The target is a GIY-YIG nuclease family protein from Acidobacteriaceae.

Target sequence: MNTRKAAIREFKERAVPRGIFAVRCKATGSVWVDSSPNLTAAKNGLWFMLRTGSHRDKQLQAEWKERSEEQFAFEVLEELDPDTPALAVDDELKAKKAAWIEELKAKAIQK

Starting binder, a nanobody numbered sequentially along its chain: QVQLQESGGGVVGPGGSLRLACAFSGRTSSIRTMAWFRQTPGEERDFVAAIVLIFETTSYGDFVEGRFTITRDNAKNTVNLQMNFLKPEDTADYYCAAQKGPSRRYDYAYWGQGTQVTVSS

A model of the two together, with the target as the first chain:
Amino acid sequence: MNTRKAAIREFKERAVPRGIFAVRCKATGSVWVDSSPNLTAAKNGLWFMLRTGSHRDKQLQAEWKERSEEQFAFEVLEELDPDTPALAVDDELKAKKAAWIEELKAKAIQK
Amino acid sequence: QVQLQESGGGVVGPGGSLRLACAFSGRTSSIRTMAWFRQTPGEERDFVAAIVLIFETTSYGDFVEGRFTITRDNAKNTVNLQMNFLKPEDTADYYCAAQKGPSRRYDYAYWGQGTQVTVSS
């Protein structure tokens, strides 16, 4: 089989980690969990929406407005194995997100 | 990679207590969950307890019935299992395990060598 094609795919996938993250409000103990196809950009995108008041999760947005930004932490919970077949990525992220929500008694981020 | 070393096993009478420790070292920054399993010869490994390191959330196997407590010592990079009210049925090899995911059983990537716990009168 074509090992050069496999090597190129592996390199591209390692440059963009996928996975599961949590947002925690330290003051309230509230935890939200979501998946991201690009964990390196996920915090900046989420923080931008929250800072501008434009995030669609009304509970998360309300807690953000009531508490200071310093009370919120972004944590990477799990990265998807970079060798995961492309056709399985969405299902794997969904399954892992559900497992972490159950584990942490968290909320899914509403979109 | 990740090294796990158990200690604290031994022989104790029924109703007694033991405290197991698992030291973890190496490339530990991606580890999310530490757990204890036990195994008797010829049997599958049974889940005993787990702790999610970031939030210190704990879970226990049904047979524990409140008798064991898993805790983390951040300063020593150890996870401890306090075992109280031990029964002869608790006799087993106890293994420390680690993984990058939540506390679900049987997908742990790293395992210690085990420590024997024997409960006999």

Structures and effects alike are computed rather than measured, each effect coming from a comparison of predicted interfaces.

Would p.Arg32Tyr, in the binder's CDR1, be considered an affinity-maturing change?

Prediction: No, it sharply erodes predicted affinity. Arg32 hydrogen-bonds to the backbone of target Leu77 and rests against target Trp100, whereas the tyrosine design has no reliable placement. A rigid ring probably cannot reach the backbone as arginine's flexible chain does. The starting binder remains the template, the best design so far, on which each change is made.

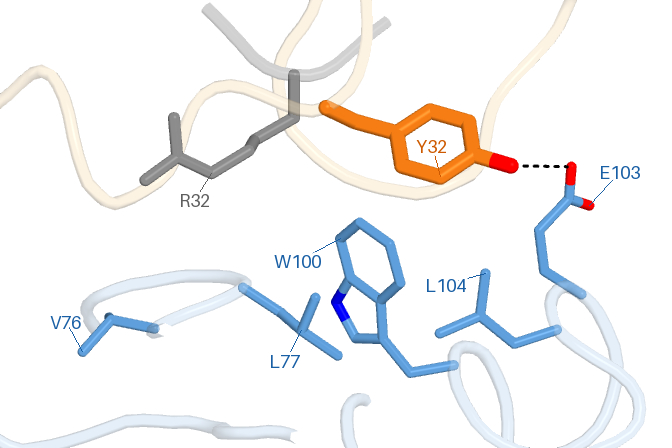
The p.Arg32Tyr change, with the old side chain gray, the new one orange, and target residues including Leu77 and Trp100 blue. Here and below, any dashes link polar atoms that lie close in one sampled model; the text goes by what most predictions agree on, which may be fewer bonds.

Are p.Met34Ile, p.Val52Thr and p.Tyr106Phe, taken together, affinity-enhancing, affinity-reducing or affinity-neutral?

Prediction: Strongly affinity-reducing, as modelled. Of these binder residues, only Val52 in CDR2 steadily touches the target, at Trp100 and Glu103. The new design finds no convincing fit and is set aside. Threonine's hydroxyl may be unwelcome beside the tryptophan, but the other changes could also be responsible.

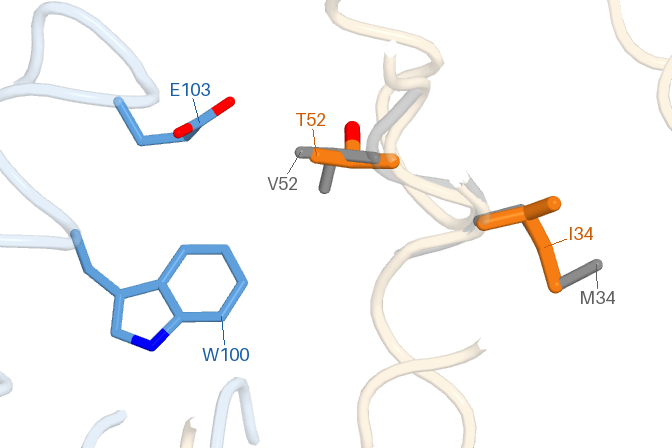
The p.Val52Thr and p.Met34Ile changes overlaid on the template's pose, with target Trp100 and Glu103.

If p.Phe55Tyr were adopted in CDR2, would it be worth keeping for binding purposes?

Prediction: No, binding is expected to decline. Phe55 lies against target Ala22, Arg24 and Leu104, spanning strand and helix. With tyrosine, the binder's position becomes uncertain. In this template, the added hydroxyl may be hard to accommodate.

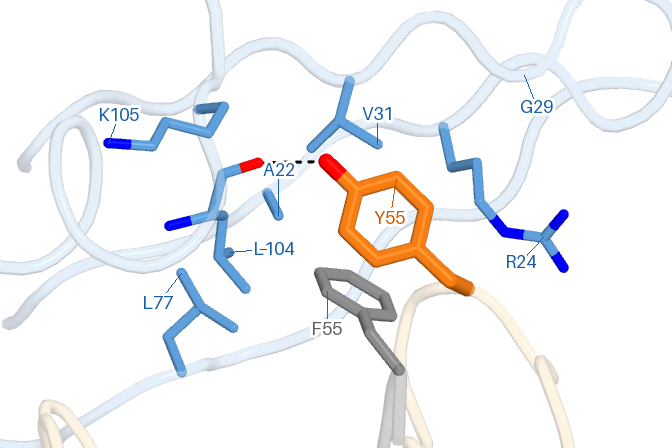
The p.Phe55Tyr change among target residues including Ala22, Arg24, Val31 and Leu104.

Would p.Val52Ser, p.Pro102Glu and p.Ser103Arg together count as affinity-maturing?

Prediction: No, computed affinity falls steeply. In the template, Val52 and CDR3's Pro102 cover target Trp100 and Glu103, with Pro102 also meeting target Ala99. Binder Ser103 hydrogen-bonds to that glutamate through both backbone and side chain. No dependable complex emerges after the changes. Lost nonpolar packing and lost hydrogen bonds are both plausible causes.

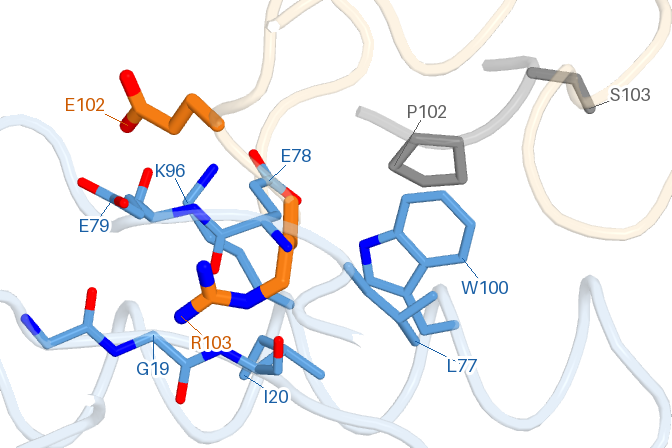
The p.Ser103Arg and p.Pro102Glu changes on the template's pose, with target residues including Glu78, Lys96 and Trp100.

How would you categorise p.Arg104Leu in CDR3: affinity-enhancing, affinity-reducing or affinity-neutral?

Prediction: Affinity-reducing, by a wide computed margin. Binder Arg104 has no consistent partner on the target, yet the leucine design cannot be placed with confidence. The contacts do not explain this loss, and arginine stays.

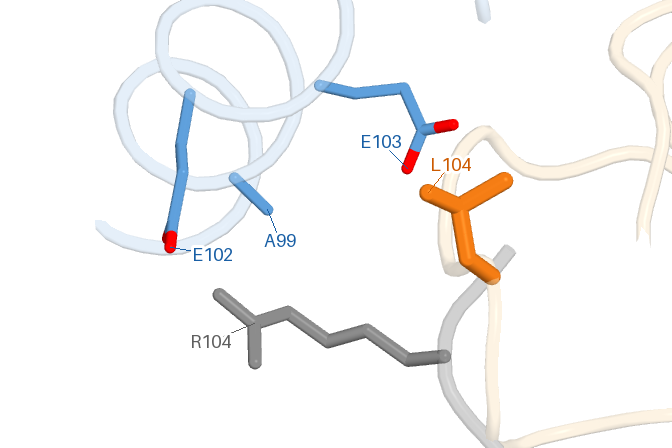
The p.Arg104Leu change on the template's pose, with target Ala99, Glu102 and Glu103.

Would the combination of p.Phe55Leu, p.Gly101Asn and p.Ser103Gln be worth keeping for binding?

Prediction: No, modelled binding declines greatly. The changes remove the ring against target Ala22, Arg24 and Leu104, enlarge a glycine that grazes target Glu78 and Trp100, and replace the serine bonded to target Glu103. No clear binding arrangement results. Crowding around CDR3 or reduced packing by CDR2 could contribute, but this design cannot separate them.

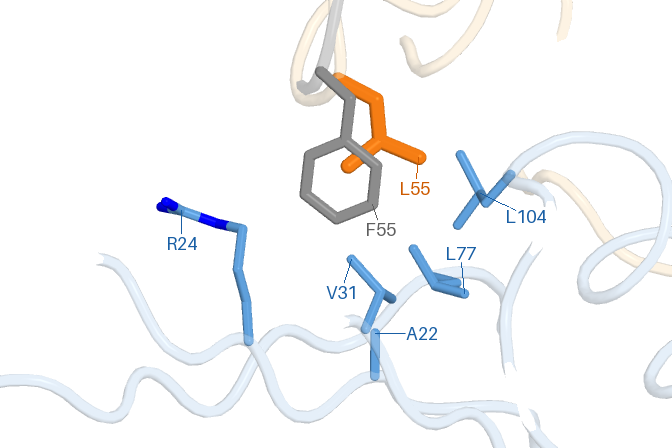
The p.Phe55Leu change on the template's pose, with target residues including Ala22, Arg24 and Leu104.

Would p.Arg32Phe in CDR1 mature affinity?

Prediction: No, it is predicted to erode affinity severely. Arginine's hydrogen bond to the target Leu77 backbone and its contact with target Trp100 give way to an unresolved interface. Phenylalanine's side chain cannot donate that bond. Together with the tyrosine result, this suggests that an aromatic ring near the tryptophan is no substitute for a flexible, positively charged donor.

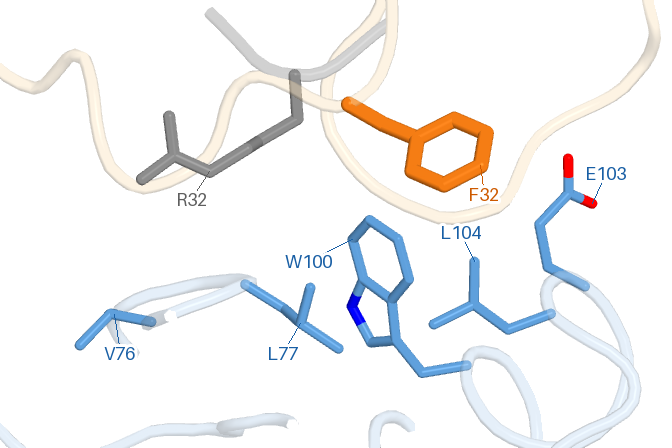
The p.Arg32Phe change beside target residues including Val76, Leu77 and Trp100.

Is p.Gln99Ile in CDR3 affinity-enhancing, affinity-reducing or affinity-neutral?

Prediction: Affinity-enhancing, as computed. Neither glutamine nor isoleucine keeps a steady contact with the target, so direct contacts do not account for the gain. The branched, nonpolar side chain may help support the loop's shape. This design becomes the template, carrying Ile99 forward.

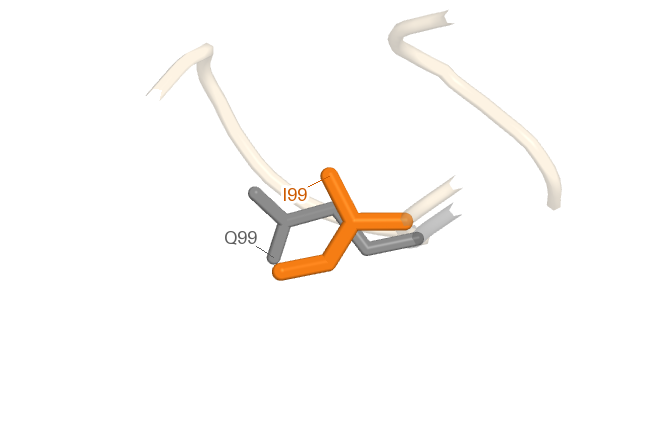
The p.Gln99Ile change, with no target residue close enough to be drawn.

If p.Pro102Leu were adopted in CDR3, would it be worth keeping?

Prediction: No, predicted binding drops heavily. Binder Pro102 sits against Trp100 and Glu103 on the target helix, while the leucine design has no trustworthy placement. Leucine is also nonpolar, so proline's compact shape or its restraint of the backbone probably matters here.

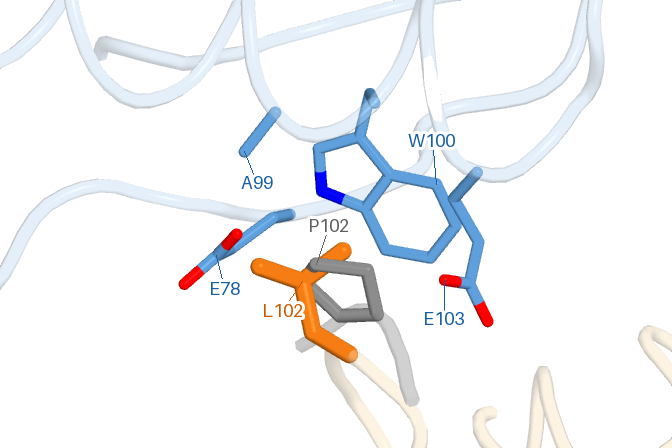
The p.Pro102Leu change with target Glu78, Ala99, Trp100 and Glu103.

Would p.Arg32Lys in CDR1 be considered affinity-maturing?

Prediction: No, modelled affinity stays about flat. In the current template, Arg32 hydrogen-bonds to the backbones of target Val76 and Leu77 and leans on target Leu77 and Trp100. Lysine retains the Val76 bond and the Trp100 contact. Elsewhere, binder Thr57 gains packing against target Leu104, and binder Pro102 against target Ala99. Another long, positive donor seems able to fill this role, but without an improvement the template keeps arginine.

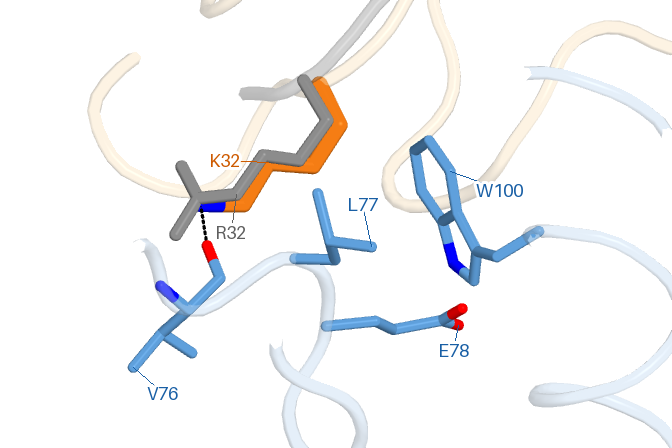
The p.Arg32Lys change with target Val76, Leu77, Glu78 and Trp100.

Which category fits p.Thr57Arg in CDR2: affinity-enhancing, affinity-reducing or affinity-neutral?

Prediction: It is expected to be affinity-enhancing. Threonine only brushes target Glu103 and Leu104. Arginine hydrogen-bonds to the Glu103 backbone and settles against Leu104, so its longer reach probably helps it engage the end of the helix. The new template carries Arg57 alongside Ile99.

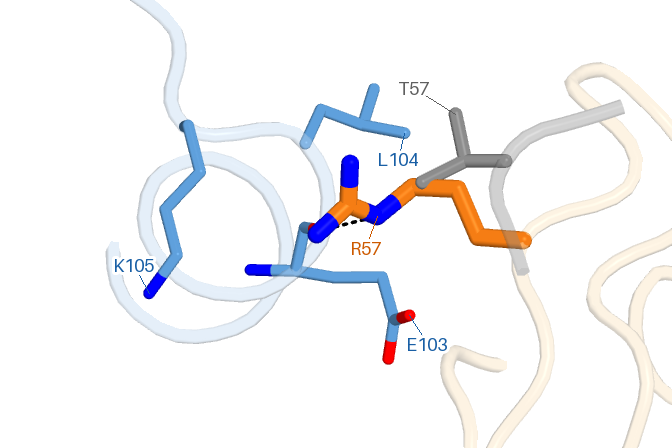
The p.Thr57Arg change with target Glu103, Leu104 and Lys105.

If p.Phe55Tyr, p.Arg57Thr and p.Arg105Pro were adopted together, would they be worth keeping?

Prediction: Yes, predicted binding improves. Phe55 meets target Arg24 and Leu104 in the template, and tyrosine adds target Ala22 and Val31. Returning to Thr57 gives up the bond to target Glu103 but preserves packing with Leu104. In CDR3, Pro105 skims target Ala99, where arginine had no steady contact. The backbone of binder Thr58 gains a hydrogen bond to target Lys105, while binder Arg32 loses its bond to target Val76.

Tyrosine alone is unfavorable in the starting binder, and Thr57 alone trails Arg57, so Pro105 or an interplay among the changes may be responsible. None can be credited individually. All three join Ile99 in the new template.

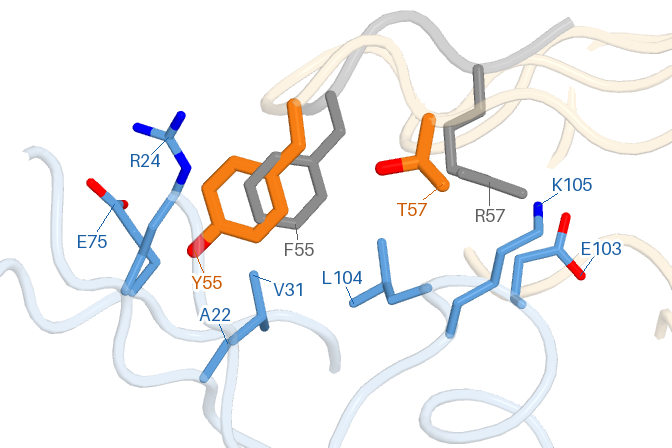
The p.Phe55Tyr and p.Arg57Thr changes with target residues including Ala22, Arg24, Val31, Glu103 and Leu104.

Would p.Tyr55Pro in CDR2 count as an affinity-maturing change?

Prediction: No, it greatly erodes computed affinity. Tyrosine covers target Ala22, Arg24, Val31 and Leu104, and with proline no credible fit is found. Proline is probably too short to span this patch and may also distort the loop.

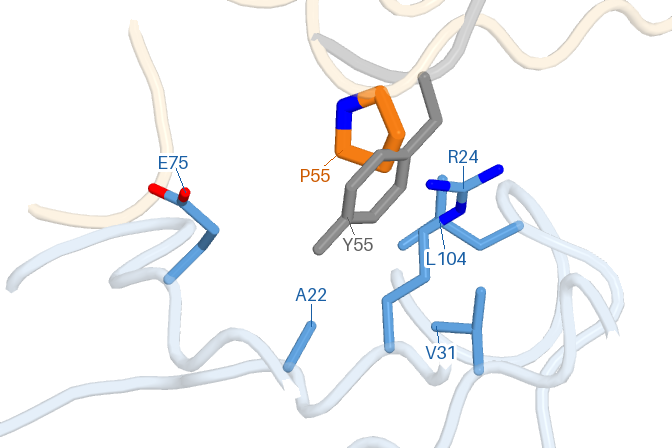
The p.Tyr55Pro change on the template's pose, with target residues including Ala22, Arg24, Val31 and Leu104.

How would you categorise p.Ser59Glu in CDR2: affinity-enhancing, affinity-reducing or affinity-neutral?

Prediction: Affinity-reducing, with a large predicted loss. Serine makes only glancing contact with target Glu103 and Lys105. Glutamate brings a negative charge close to Glu103, and the binder shifts. Its Val52 and Thr57 lose their packing with target Leu104, and its Thr58 loses the bond to target Lys105. Charge repulsion is the likely trigger, and serine stays.

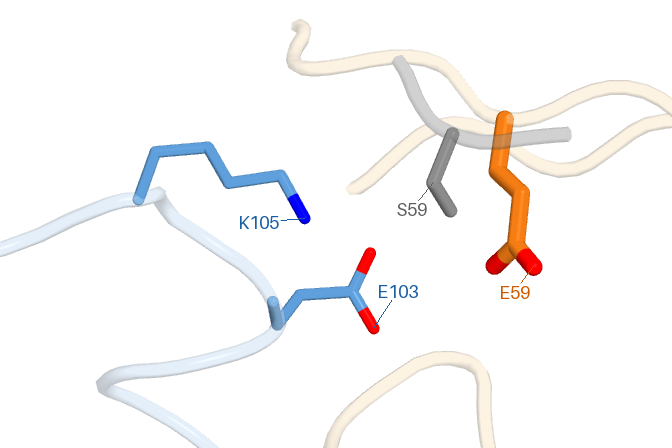
The p.Ser59Glu change with target Glu103 and Lys105.

Would p.Met34Ile, p.Tyr55Phe and p.Ile99Met be worth keeping as a set?

Prediction: No, computed binding declines. Compared with tyrosine, Phe55 trades target Val31 for Glu75 while retaining Ala22, Arg24 and Leu104. Binder Arg32 regains its bond to target Val76. Binder positions 34 and 99 have no lasting target contact before or after, so the loss could reflect altered loop support, altered ring packing or both.

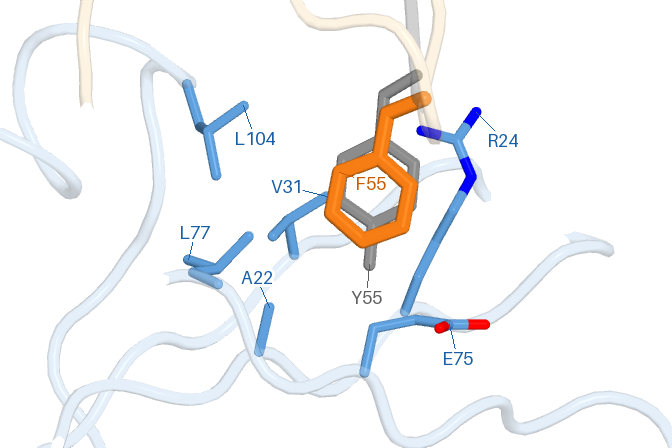
The p.Tyr55Phe change with target residues including Ala22, Arg24, Val31, Glu75 and Leu104.

Would p.Ile54His in CDR2 mature affinity?

Prediction: No, modelled affinity falls sharply. Isoleucine rests against target Glu75, while the histidine design has no well-defined position on the target. Histidine might seem a natural partner for glutamate, but this contact may depend more on isoleucine's shape and nonpolar surface.

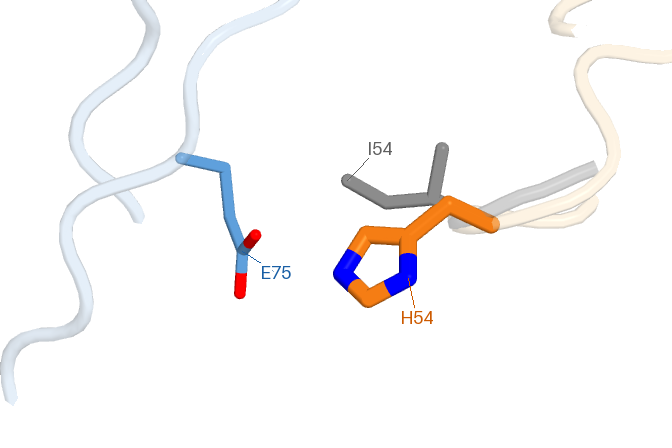
The p.Ile54His change on the template's pose, with target Glu75.

Is p.Val52Phe in CDR2 affinity-enhancing, affinity-reducing or affinity-neutral?

Prediction: Affinity-reducing, as modelled. Valine nestles against target Trp100, Glu103 and Leu104. Phenylalanine keeps Trp100 and Leu104 and reaches target Leu77, but loses Glu103. The larger ring probably fits the helix less well, and valine stays.

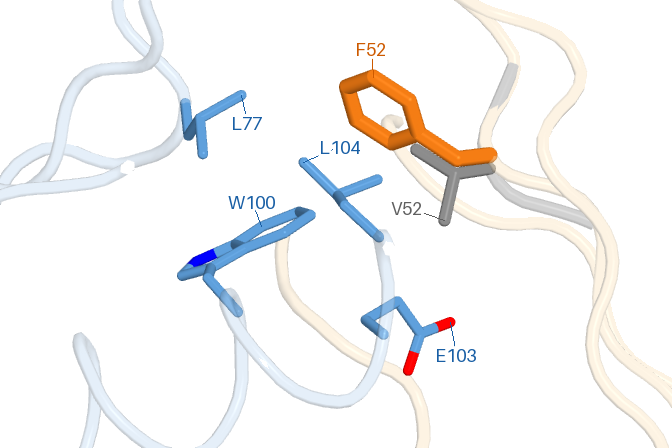
The p.Val52Phe change with target Leu77, Trp100, Glu103 and Leu104.

The best design overall carries p.Phe55Tyr, p.Gln99Ile and p.Arg105Pro. It is predicted to bind far better than the starting nanobody, with moderate confidence in the modelled interface.

Final sequence: QVQLQESGGGVVGPGGSLRLACAFSGRTSSIRTMAWFRQTPGEERDFVAAIVLIYETTSYGDFVEGRFTITRDNAKNTVNLQMNFLKPEDTADYYCAAIKGPSRPYDYAYWGQGTQVTVSS

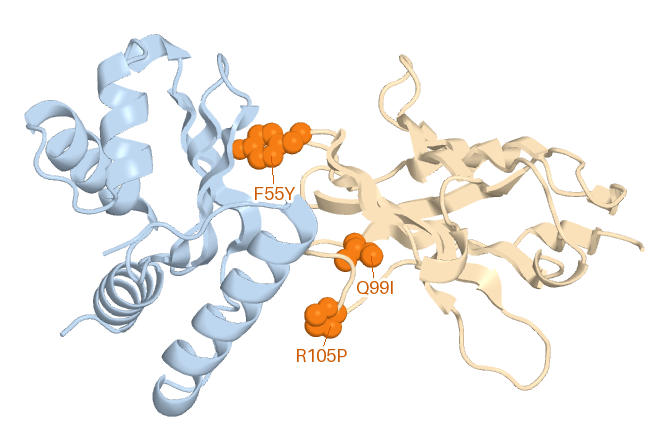
The whole final complex, with the target pale blue, the binder pale orange, and side chains that differ from the start as orange spheres.

The predictions favor a binder that covers the target helix at Trp100, Glu103 and Leu104 while holding the neighboring strands. At binder position 32 they favor a long, positive donor, arginine or lysine, that reaches the strand backbone and lies against target Trp100. In CDR2 they favor compact Val52 on the helix, Ile54 against target Glu75, and an aromatic ring at 55 over target Ala22, Arg24 and Leu104. Tyrosine is favored there only in the company of Ile99 and Pro105. Binder Thr57 adds packing with target Leu104, although arginine does better in an earlier template, and the Thr58 backbone bonds to target Lys105.

In CDR3, the favored design keeps Pro102 against the helix and Ser103 bonded to target Glu103, though that serine is never changed alone. Binder Asp107 forms a salt bridge with target Lys96 while lying near the like charge of target Glu78. Binder Ile99 and Arg104 are also preferred despite lacking steady contacts, so such positions should not be assumed free to vary.

The predictions argue against aromatic rings at binder positions 32 and 52, histidine at 54, proline at 55, leucine at 102 or 104, and a negative charge at 59 beside target Glu103.